Student: The target is EthD, an ethyl tert-butyl ether degradation protein from Alicyclobacillus: MVKMVALFQRPENLPEFLAHYEEVHLPLVRQMPGLRKLELHRMYDARGGEANPFLMAEMYFDSRESLLESMKSPEGRAGGKDLQGFASGLVQIMLADVETEEF

The starting binder is an antibody Fv: VH: EVQLVQSGAEVKKPGASVKVSCKASGYTSTNLPMHWVRQAPGQGLEWIGGILPDYGFPFYRRKFQGRVTMTADTSTSTVYMELSSLRSEDTAVYYCARGTSETPTAFAYWGQGTLVTVSS VL: DVQVTQSPSSLSASVGDRVTITCRSSQSVYKILGKPALSWYLHKPGKAPQLLIYEASTRLSGVPDRFSGSGSGTDFTLTISSLQPEDFATYYCQQKHKIKSTFGQGTKVEIK

Here is the predicted structure of the unmutated complex.
Amino acid sequence: MVKMVALFQRPENLPEFLAHYEEVHLPLVRQMPGLRKLELHRMYDARGGEANPFLMAEMYFDSRESLLESMKSPEGRAGGKDLQGFASGLVQIMLADVETEEF
Amino acid sequence: EVQLVQSGAEVKKPGASVKVSCKASGYTSTNLPMHWVRQAPGQGLEWIGGILPDYGFPFYRRKFQGRVTMTADTSTSTVYMELSSLRSEDTAVYYCARGTSETPTAFAYWGQGTLVTVSS
Amino acid sequence: DVQVTQSPSSLSASVGDRVTITCRSSQSVYKILGKPALSWYLHKPGKAPQLLIYEASTRLSGVPDRFSGSGSGTDFTLTISSLQPEDFATYYCQQKHKIKSTFGQGTKVEIK
């Protein structure tokens, strides 16, 4: 299991950013082929205040190959292009291998 | 101000298809989705689906999956909804609708409606 | 598969009456920035639906202040504090969840 992680810095106009994220960006992400799970994290500081980054998205795929193929798909390319518009200079994208331990 | 202007009324036979257009004029924004909603005679409002016009990516209510196709032409600020395999219960007024940045989850703008009649 | 049910299905009232319409969702209504994605519309025959209230309680600019919305979670209310002749119409609530919308079945407000 692998995932793509998107970390978002706090924008100047948060309501406008979230409207686009919810109504334009996430619909593109949900159509990415091979996507198994989407986790959205609205973060806050450990002491309870505002955090920056304030939003983290985790997108899970079966394998690195599946993730890379999804990024090259029309849906994945549209998602990437959309980030360059509404989140330019605000987003950091990372890939991670996932190892899970349950207790 | 934004206005949504739809194509004219249609009369179709069962089994045919219908394609309704919705053109946005005024301050055109194609970022937010354009939605389609219908109302059959004596019935309430029913959401059909929508499209992200800038990307051509539709999303449909499961009930309509396989019979509906939504497309967009950003050069003319027009979206289309095509419903195939028409039945008499598809007789309805079809509306396009969208939100704004202030009301992204609500439909602040509505087209005038397009009556589609399916009869033998 | 969110279901939305309005109550009552119809009512008769006189000009000046206070009218209350309720909307119940089968699951808690989705929130953006702490605001429920729940809206209210007025619909008259031969006309397009008209947005009145968004985010459960925010009145759209130009909508008279006799219209108010309230509620949270699964239960929401539209109130018309003093019914006017132009308010006889069918009212719909709408919830939105992950871009998909569901309308209530409608409440017809008729003149007594």

Where do they meet?

Tutor: Mostly on EthD's helices. Heavy L52, Y55 and F57 in CDR-H2 cover a largely hydrophobic patch around target V24, L28 and A78. Nearby, heavy L32, P33 and P104 surround target E23, which forms a salt bridge with light K96. Numbering is sequential along each chain. All structures and outcomes here are predicted, not measured. Each mutant is built on and compared with the best design so far, the template.

Student: Does heavy P104I with light K96Y improve or worsen binding?

Tutor: It is predicted to worsen it. Isoleucine keeps the proline's contacts with target A19 and E23, but tyrosine trades the E23 salt bridge for a hydrogen bond to the target's E22 backbone. Losing the charge pair may matter, though either mutation could be responsible.

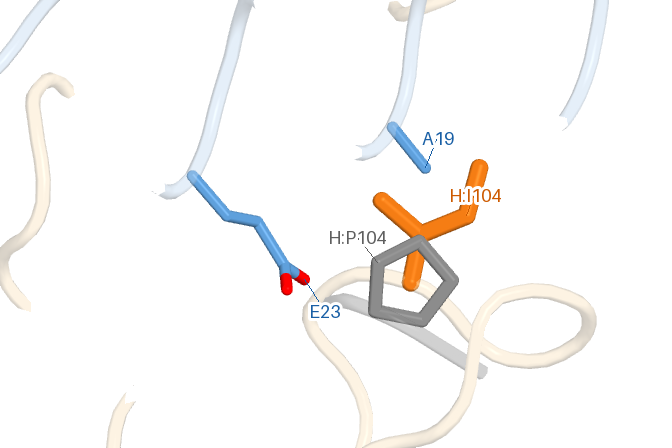
Heavy P104I beside target A19 and E23, with the old side chain gray, the new one orange and target residues blue. These views use one predicted model apiece and draw its polar contacts as dashes; the text goes by what most predictions agree on, which may be fewer bonds.

Student: Any binding benefit from light L33R?

Tutor: None, it's a large predicted liability. This CDR-L1 leucine only grazes target L18 and R42, yet with arginine no reliable complex emerges. Repulsion from R42 is one possible reason.

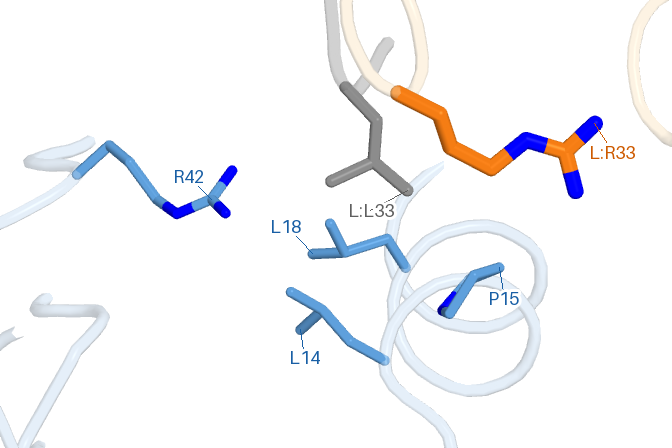
Light L33R laid onto the template's pose, near target L18 and R42.

Student: Does heavy N31Y leave affinity intact?

Tutor: Yes, predicted affinity is about the same, so the template stays. The CDR-H1 asparagine brushes target H20 and V24, while tyrosine rests against H20 with no evident gain.

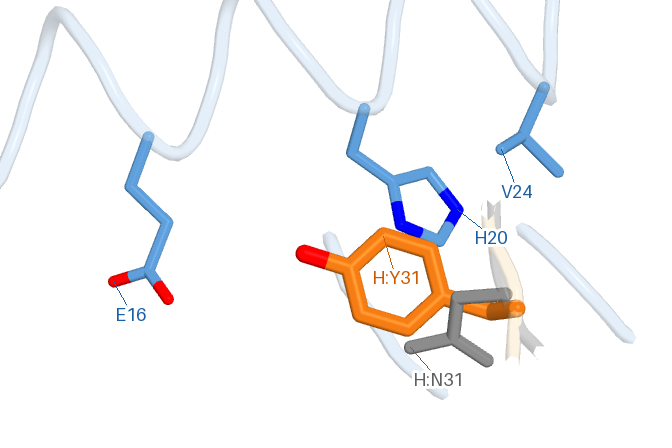
Heavy N31Y with target E16, H20 and V24.

Student: Is binding enhanced by heavy Y55N plus heavy F57A?

Tutor: No, modelled binding is diminished. Both rings lie against target L28 and A78, and the tyrosine also hydrogen-bonds to target D82. Their small replacements hardly reach the surface. New contacts from heavy L52 and P53 apparently cannot make up for that.

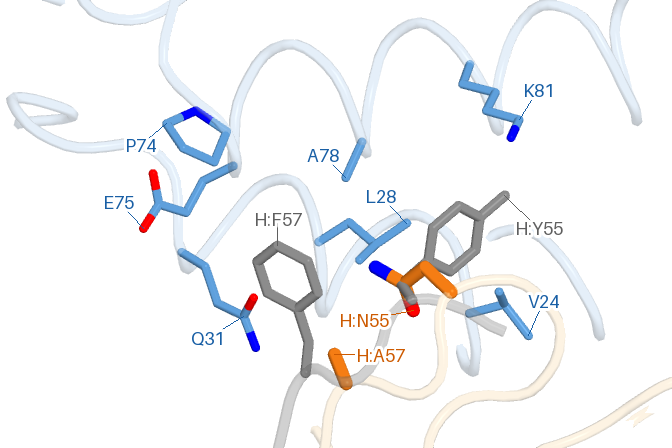
Heavy Y55N and F57A facing target L28, Q31 and A78.

Student: Is heavy L52K with light I99F an improvement or a regression?

Tutor: A large predicted regression. Heavy L52 covers target V24 and L28, and light I99 meets target P27, but the mutant has no dependable binding mode. Burying lysine on a hydrophobic patch could be costly, although the pair doesn't isolate that effect.

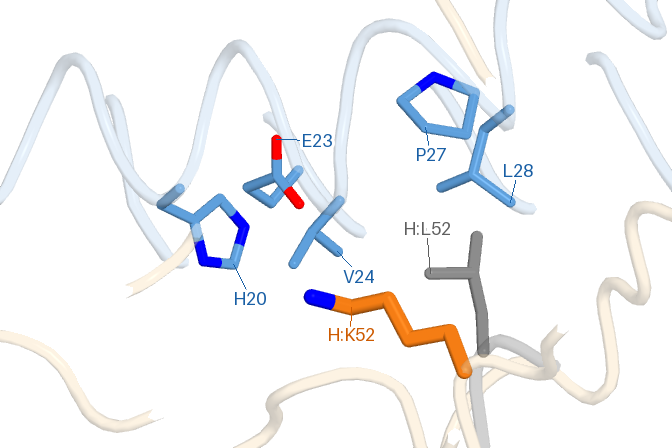
Heavy L52K laid onto the template's pose, near target V24, P27 and L28.

Student: Does heavy Y55L improve or worsen binding?

Tutor: It worsens predicted binding. Leucine retains target L28 but loses V24, A78 and the D82 hydrogen bond, while light I32 shifts from target E22 to L40. Hydrophobicity alone seems insufficient without tyrosine's reach and hydroxyl.

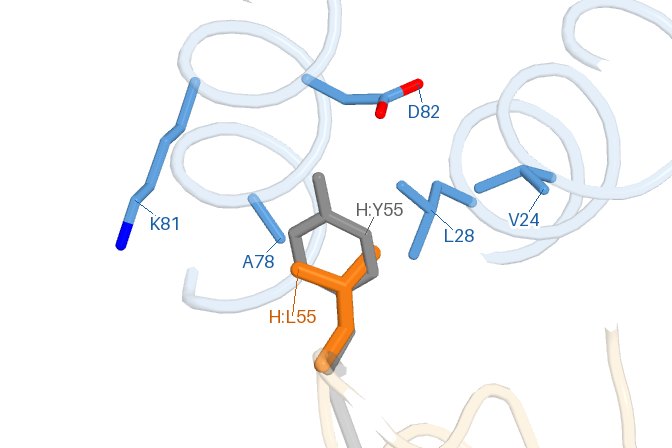
Heavy Y55L with target V24, L28, A78 and D82.

Student: Any benefit from heavy P33R?

Tutor: None, it's computed to be a severe liability. The CDR-H1 proline sits against target E23. Arginine might seem a natural partner for glutamate, but the mutant cannot be placed with confidence, perhaps for lack of room.

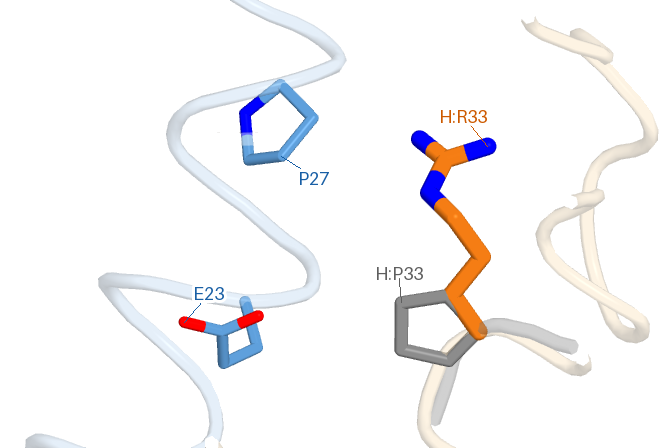
Heavy P33R near target E23 and P27.

Student: Does affinity stay intact with heavy L52F?

Tutor: No, predicted affinity drops sharply. Leucine's fit against target V24 and L28 gives way to an uncertain complex. Phenylalanine is hydrophobic too, so size and shape probably matter here.

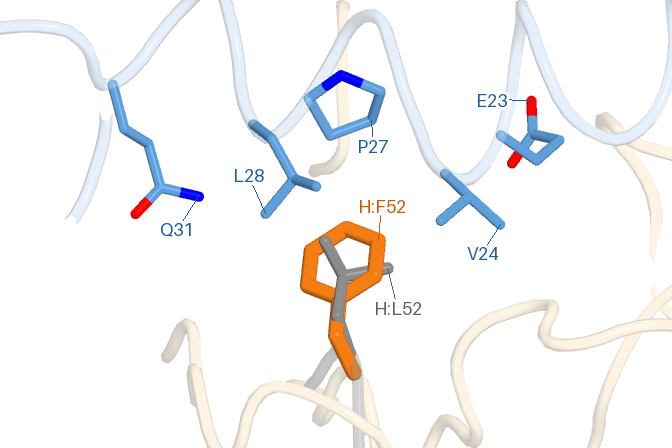
Heavy L52F beside target V24, P27 and L28.

Student: Is binding enhanced by heavy S101V?

Tutor: Yes, predicted binding is enhanced, and this becomes the template. The CDR-H3 serine only skims target A19, whereas valine settles against target P15 and E16. Its methyl groups plausibly suit the proline ring and the glutamate's carbon stem.

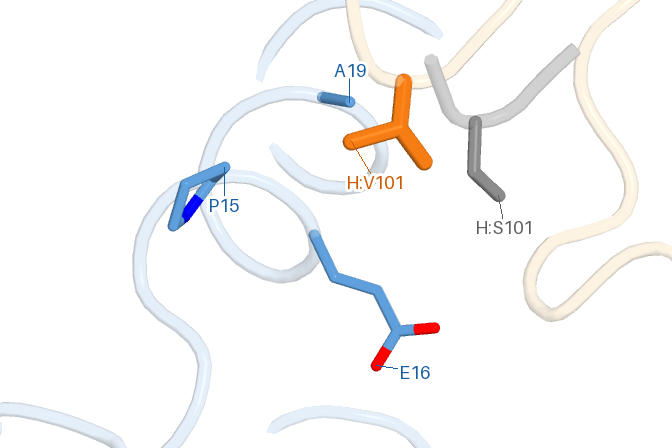
Heavy S101V with target P15, E16 and A19.

Student: Is heavy S29N with heavy P104K an improvement or a regression over that template?

Tutor: A major predicted regression. Heavy S29 hydrogen-bonds to target E16 and heavy P104 rests on target A19, but the mutant finds no convincing arrangement. A disturbed hydrogen bond or a loosened CDR-H3 could each contribute.

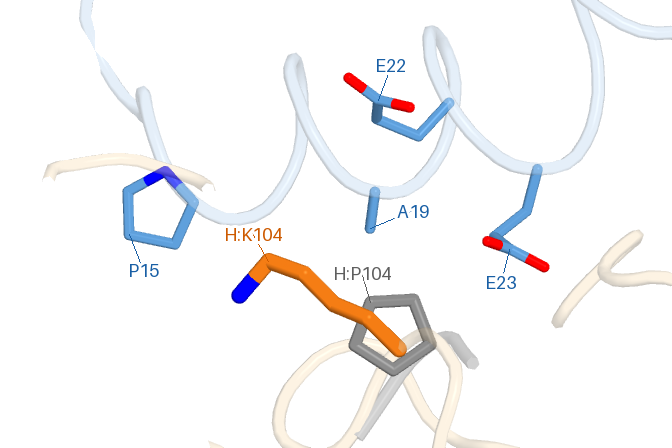
Heavy P104K near target A19, E22 and E23.

Student: Does heavy P33Y help or hurt binding?

Tutor: It is expected to hurt badly. Proline's contact with target E23 has no clear counterpart, because the whole pose becomes unreliable. The aromatic ring may be too bulky.

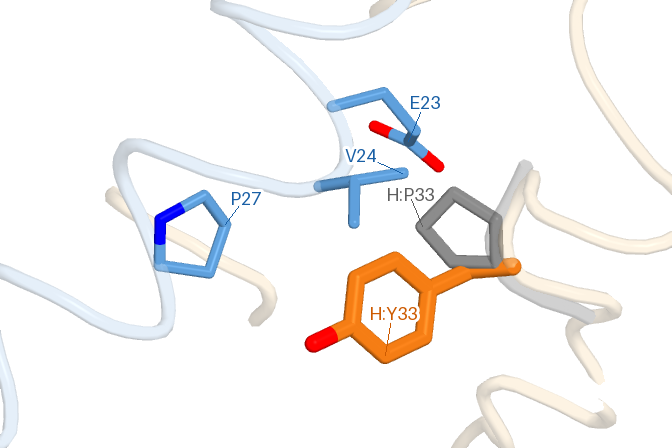
Heavy P33Y with target E23, V24 and P27.

Student: Any benefit from heavy L32I together with light K98E?

Tutor: None, predicted binding is far worse. Heavy I32 loses leucine's contact with target E23 and only grazes V24, though heavy N31 and L52 gain contact there. Light E98 still touches target R30, as lysine does. That charge swap looks favorable on paper, so the contacts don't readily explain so large a loss.

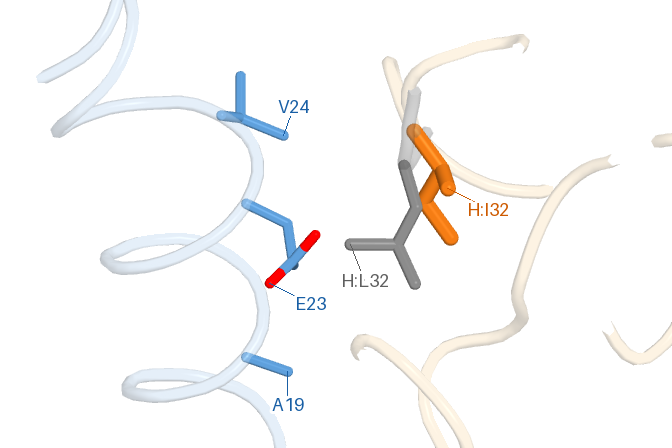
Heavy L32I beside target A19, E23 and V24.

Student: Does heavy P33H preserve affinity?

Tutor: No, modelled affinity falls steeply, with no trustworthy pose. Arginine, tyrosine and histidine all fare poorly here, suggesting that the spot against target E23 needs proline's compactness or its backbone constraint.

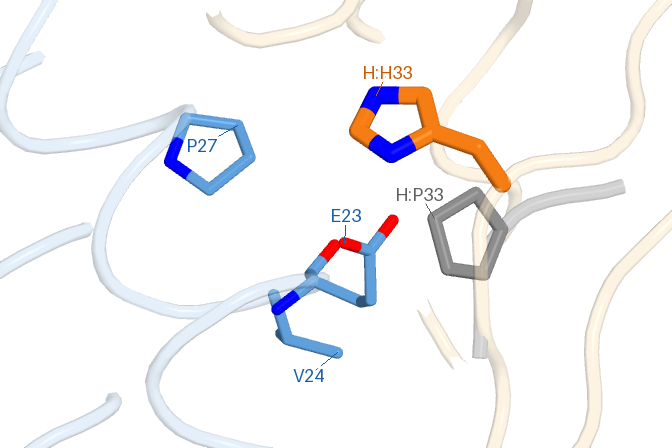
Heavy P33H near target E23, V24 and P27.

Student: Is binding enhanced by light L33M?

Tutor: No, it's essentially unaltered in the prediction, so leucine stays. Leucine lightly touches target L18, R42 and L55, and methionine only R42. This edge seems to tolerate another uncharged, hydrophobic side chain.

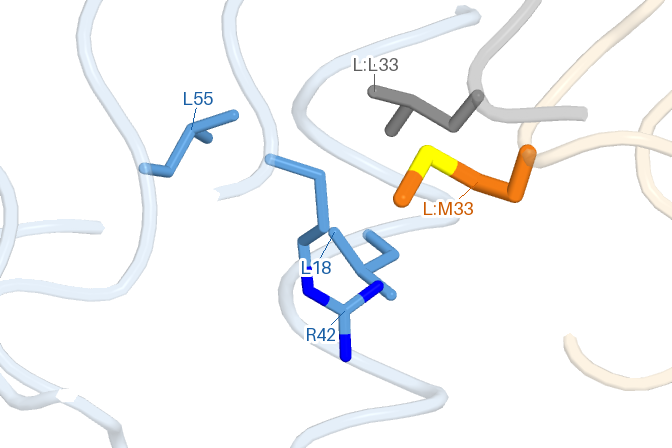
Light L33M with target L18, R42 and L55.

Student: And light L33R, now alongside heavy V101: improvement or regression?

Tutor: Again a large predicted regression. Leucine's glancing contacts give way to an unresolved complex. Since methionine is tolerated, positive charge near target R42 is a likelier problem than losing leucine.

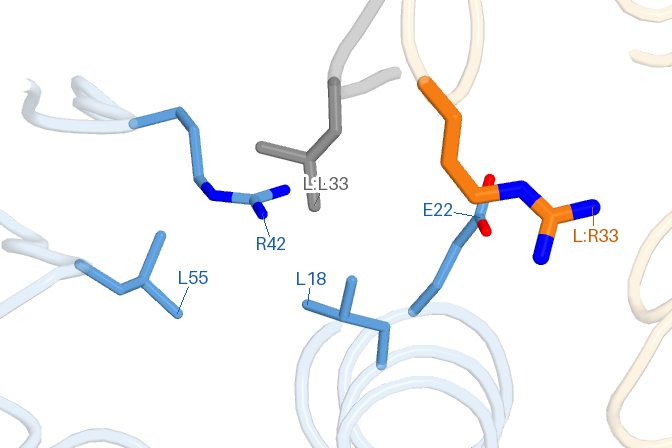
Light L33R laid onto the template's pose, near target L18, E22, R42 and L55.

Student: Does light S101R improve or worsen binding?

Tutor: It improves predicted binding and joins heavy V101 in the template. The CDR-L3 serine makes no lasting target contact, but arginine reaches target E23 to form a salt bridge. Light K96 also gains one with target E22, so this acidic patch appears to welcome the added charge.

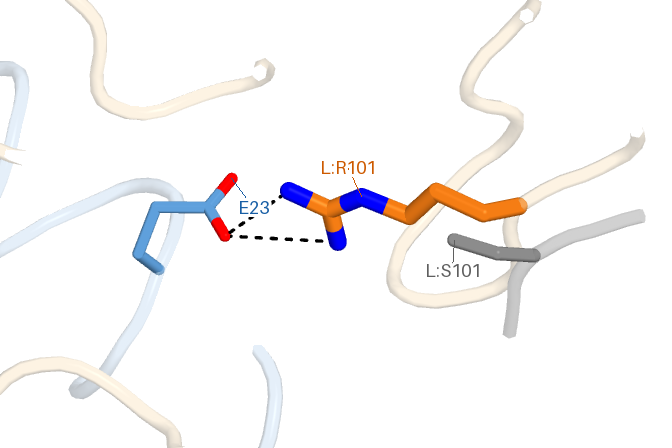
Light S101R beside target E23.

Student: Any binding benefit from heavy Y55P?

Tutor: None, it's a predicted liability. Proline keeps only target L28, giving up V24, A78 and the D82 hydrogen bond, while light I32 picks up target R42. As with leucine, the missing ring and hydroxyl probably explain the cost.

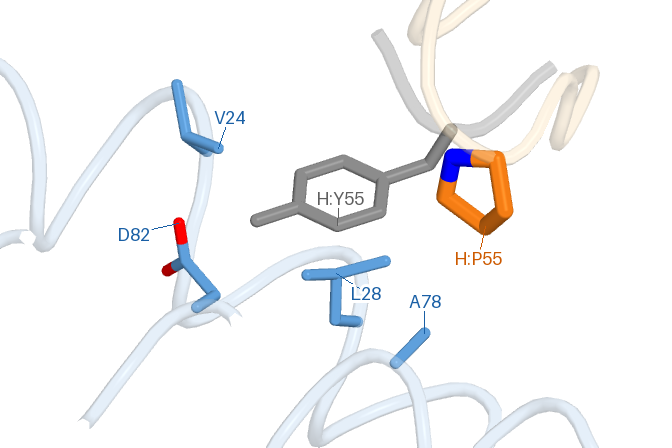
Heavy Y55P with target V24, L28, A78 and D82.

Student: Does light K96Q with light I99F leave affinity unchanged?

Tutor: No, predicted affinity actually increases, and both enter the template. Glutamine replaces lysine's salt bridges to target E22 and E23 with a hydrogen bond to E23, and phenylalanine takes over isoleucine's contact with target P27. Heavy F59 gains target P27 and Q31, and heavy F57 gains P74, while heavy L32 loses E23. Closer packing around P27 may outweigh the lost charge pairs, but neither mutation can be credited alone.

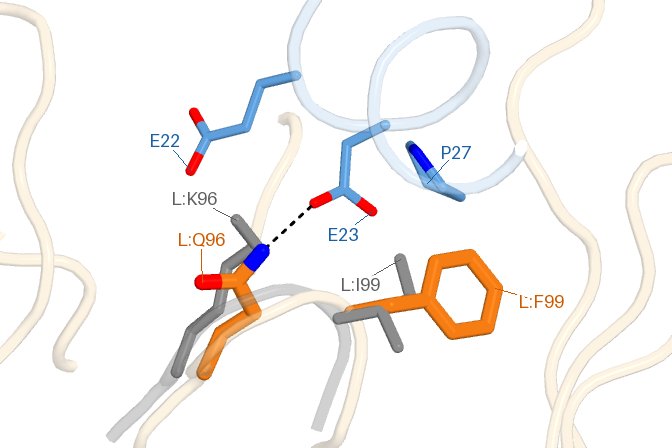
Light K96Q and I99F with target E22, E23 and P27.

Student: Which design is best overall?

Tutor: The one carrying heavy S101V and light K96Q, I99F and S101R. It is predicted to bind far better than the start, with a confidently modelled interface: VH: EVQLVQSGAEVKKPGASVKVSCKASGYTSTNLPMHWVRQAPGQGLEWIGGILPDYGFPFYRRKFQGRVTMTADTSTSTVYMELSSLRSEDTAVYYCARGTVETPTAFAYWGQGTLVTVSS VL: DVQVTQSPSSLSASVGDRVTITCRSSQSVYKILGKPALSWYLHKPGKAPQLLIYEASTRLSGVPDRFSGSGSGTDFTLTISSLQPEDFATYYCQQQHKFKRTFGQGTKVEIK

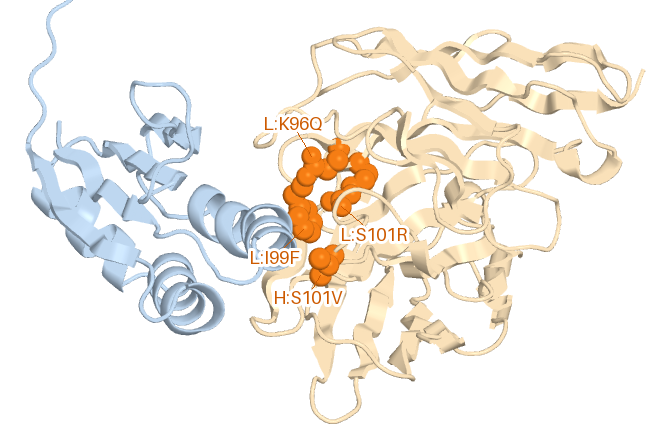
The final complex, with the target pale blue, the binder pale orange and side chains that differ from the start as orange spheres.

Student: So what does this target want from a binder?

Tutor: The predictions favor fitted hydrophobic cover over target V24, L28 and A78: leucine at heavy 52, an aromatic ring at heavy 57, and tyrosine at heavy 55, which also hydrogen-bonds to target D82. Phenylalanines at heavy 59 and light 99 cover target P27, and a small hydrophobic residue at heavy 101 meets target P15 and E16. Around target E23, they favor proline at heavy 33 and arginine at light 101, with glutamine at light 96 supplying a hydrogen bond in the best design. They argue against bulky replacements at heavy 33 or 52, smaller side chains at heavy 55, and arginine at light 33 near target R42.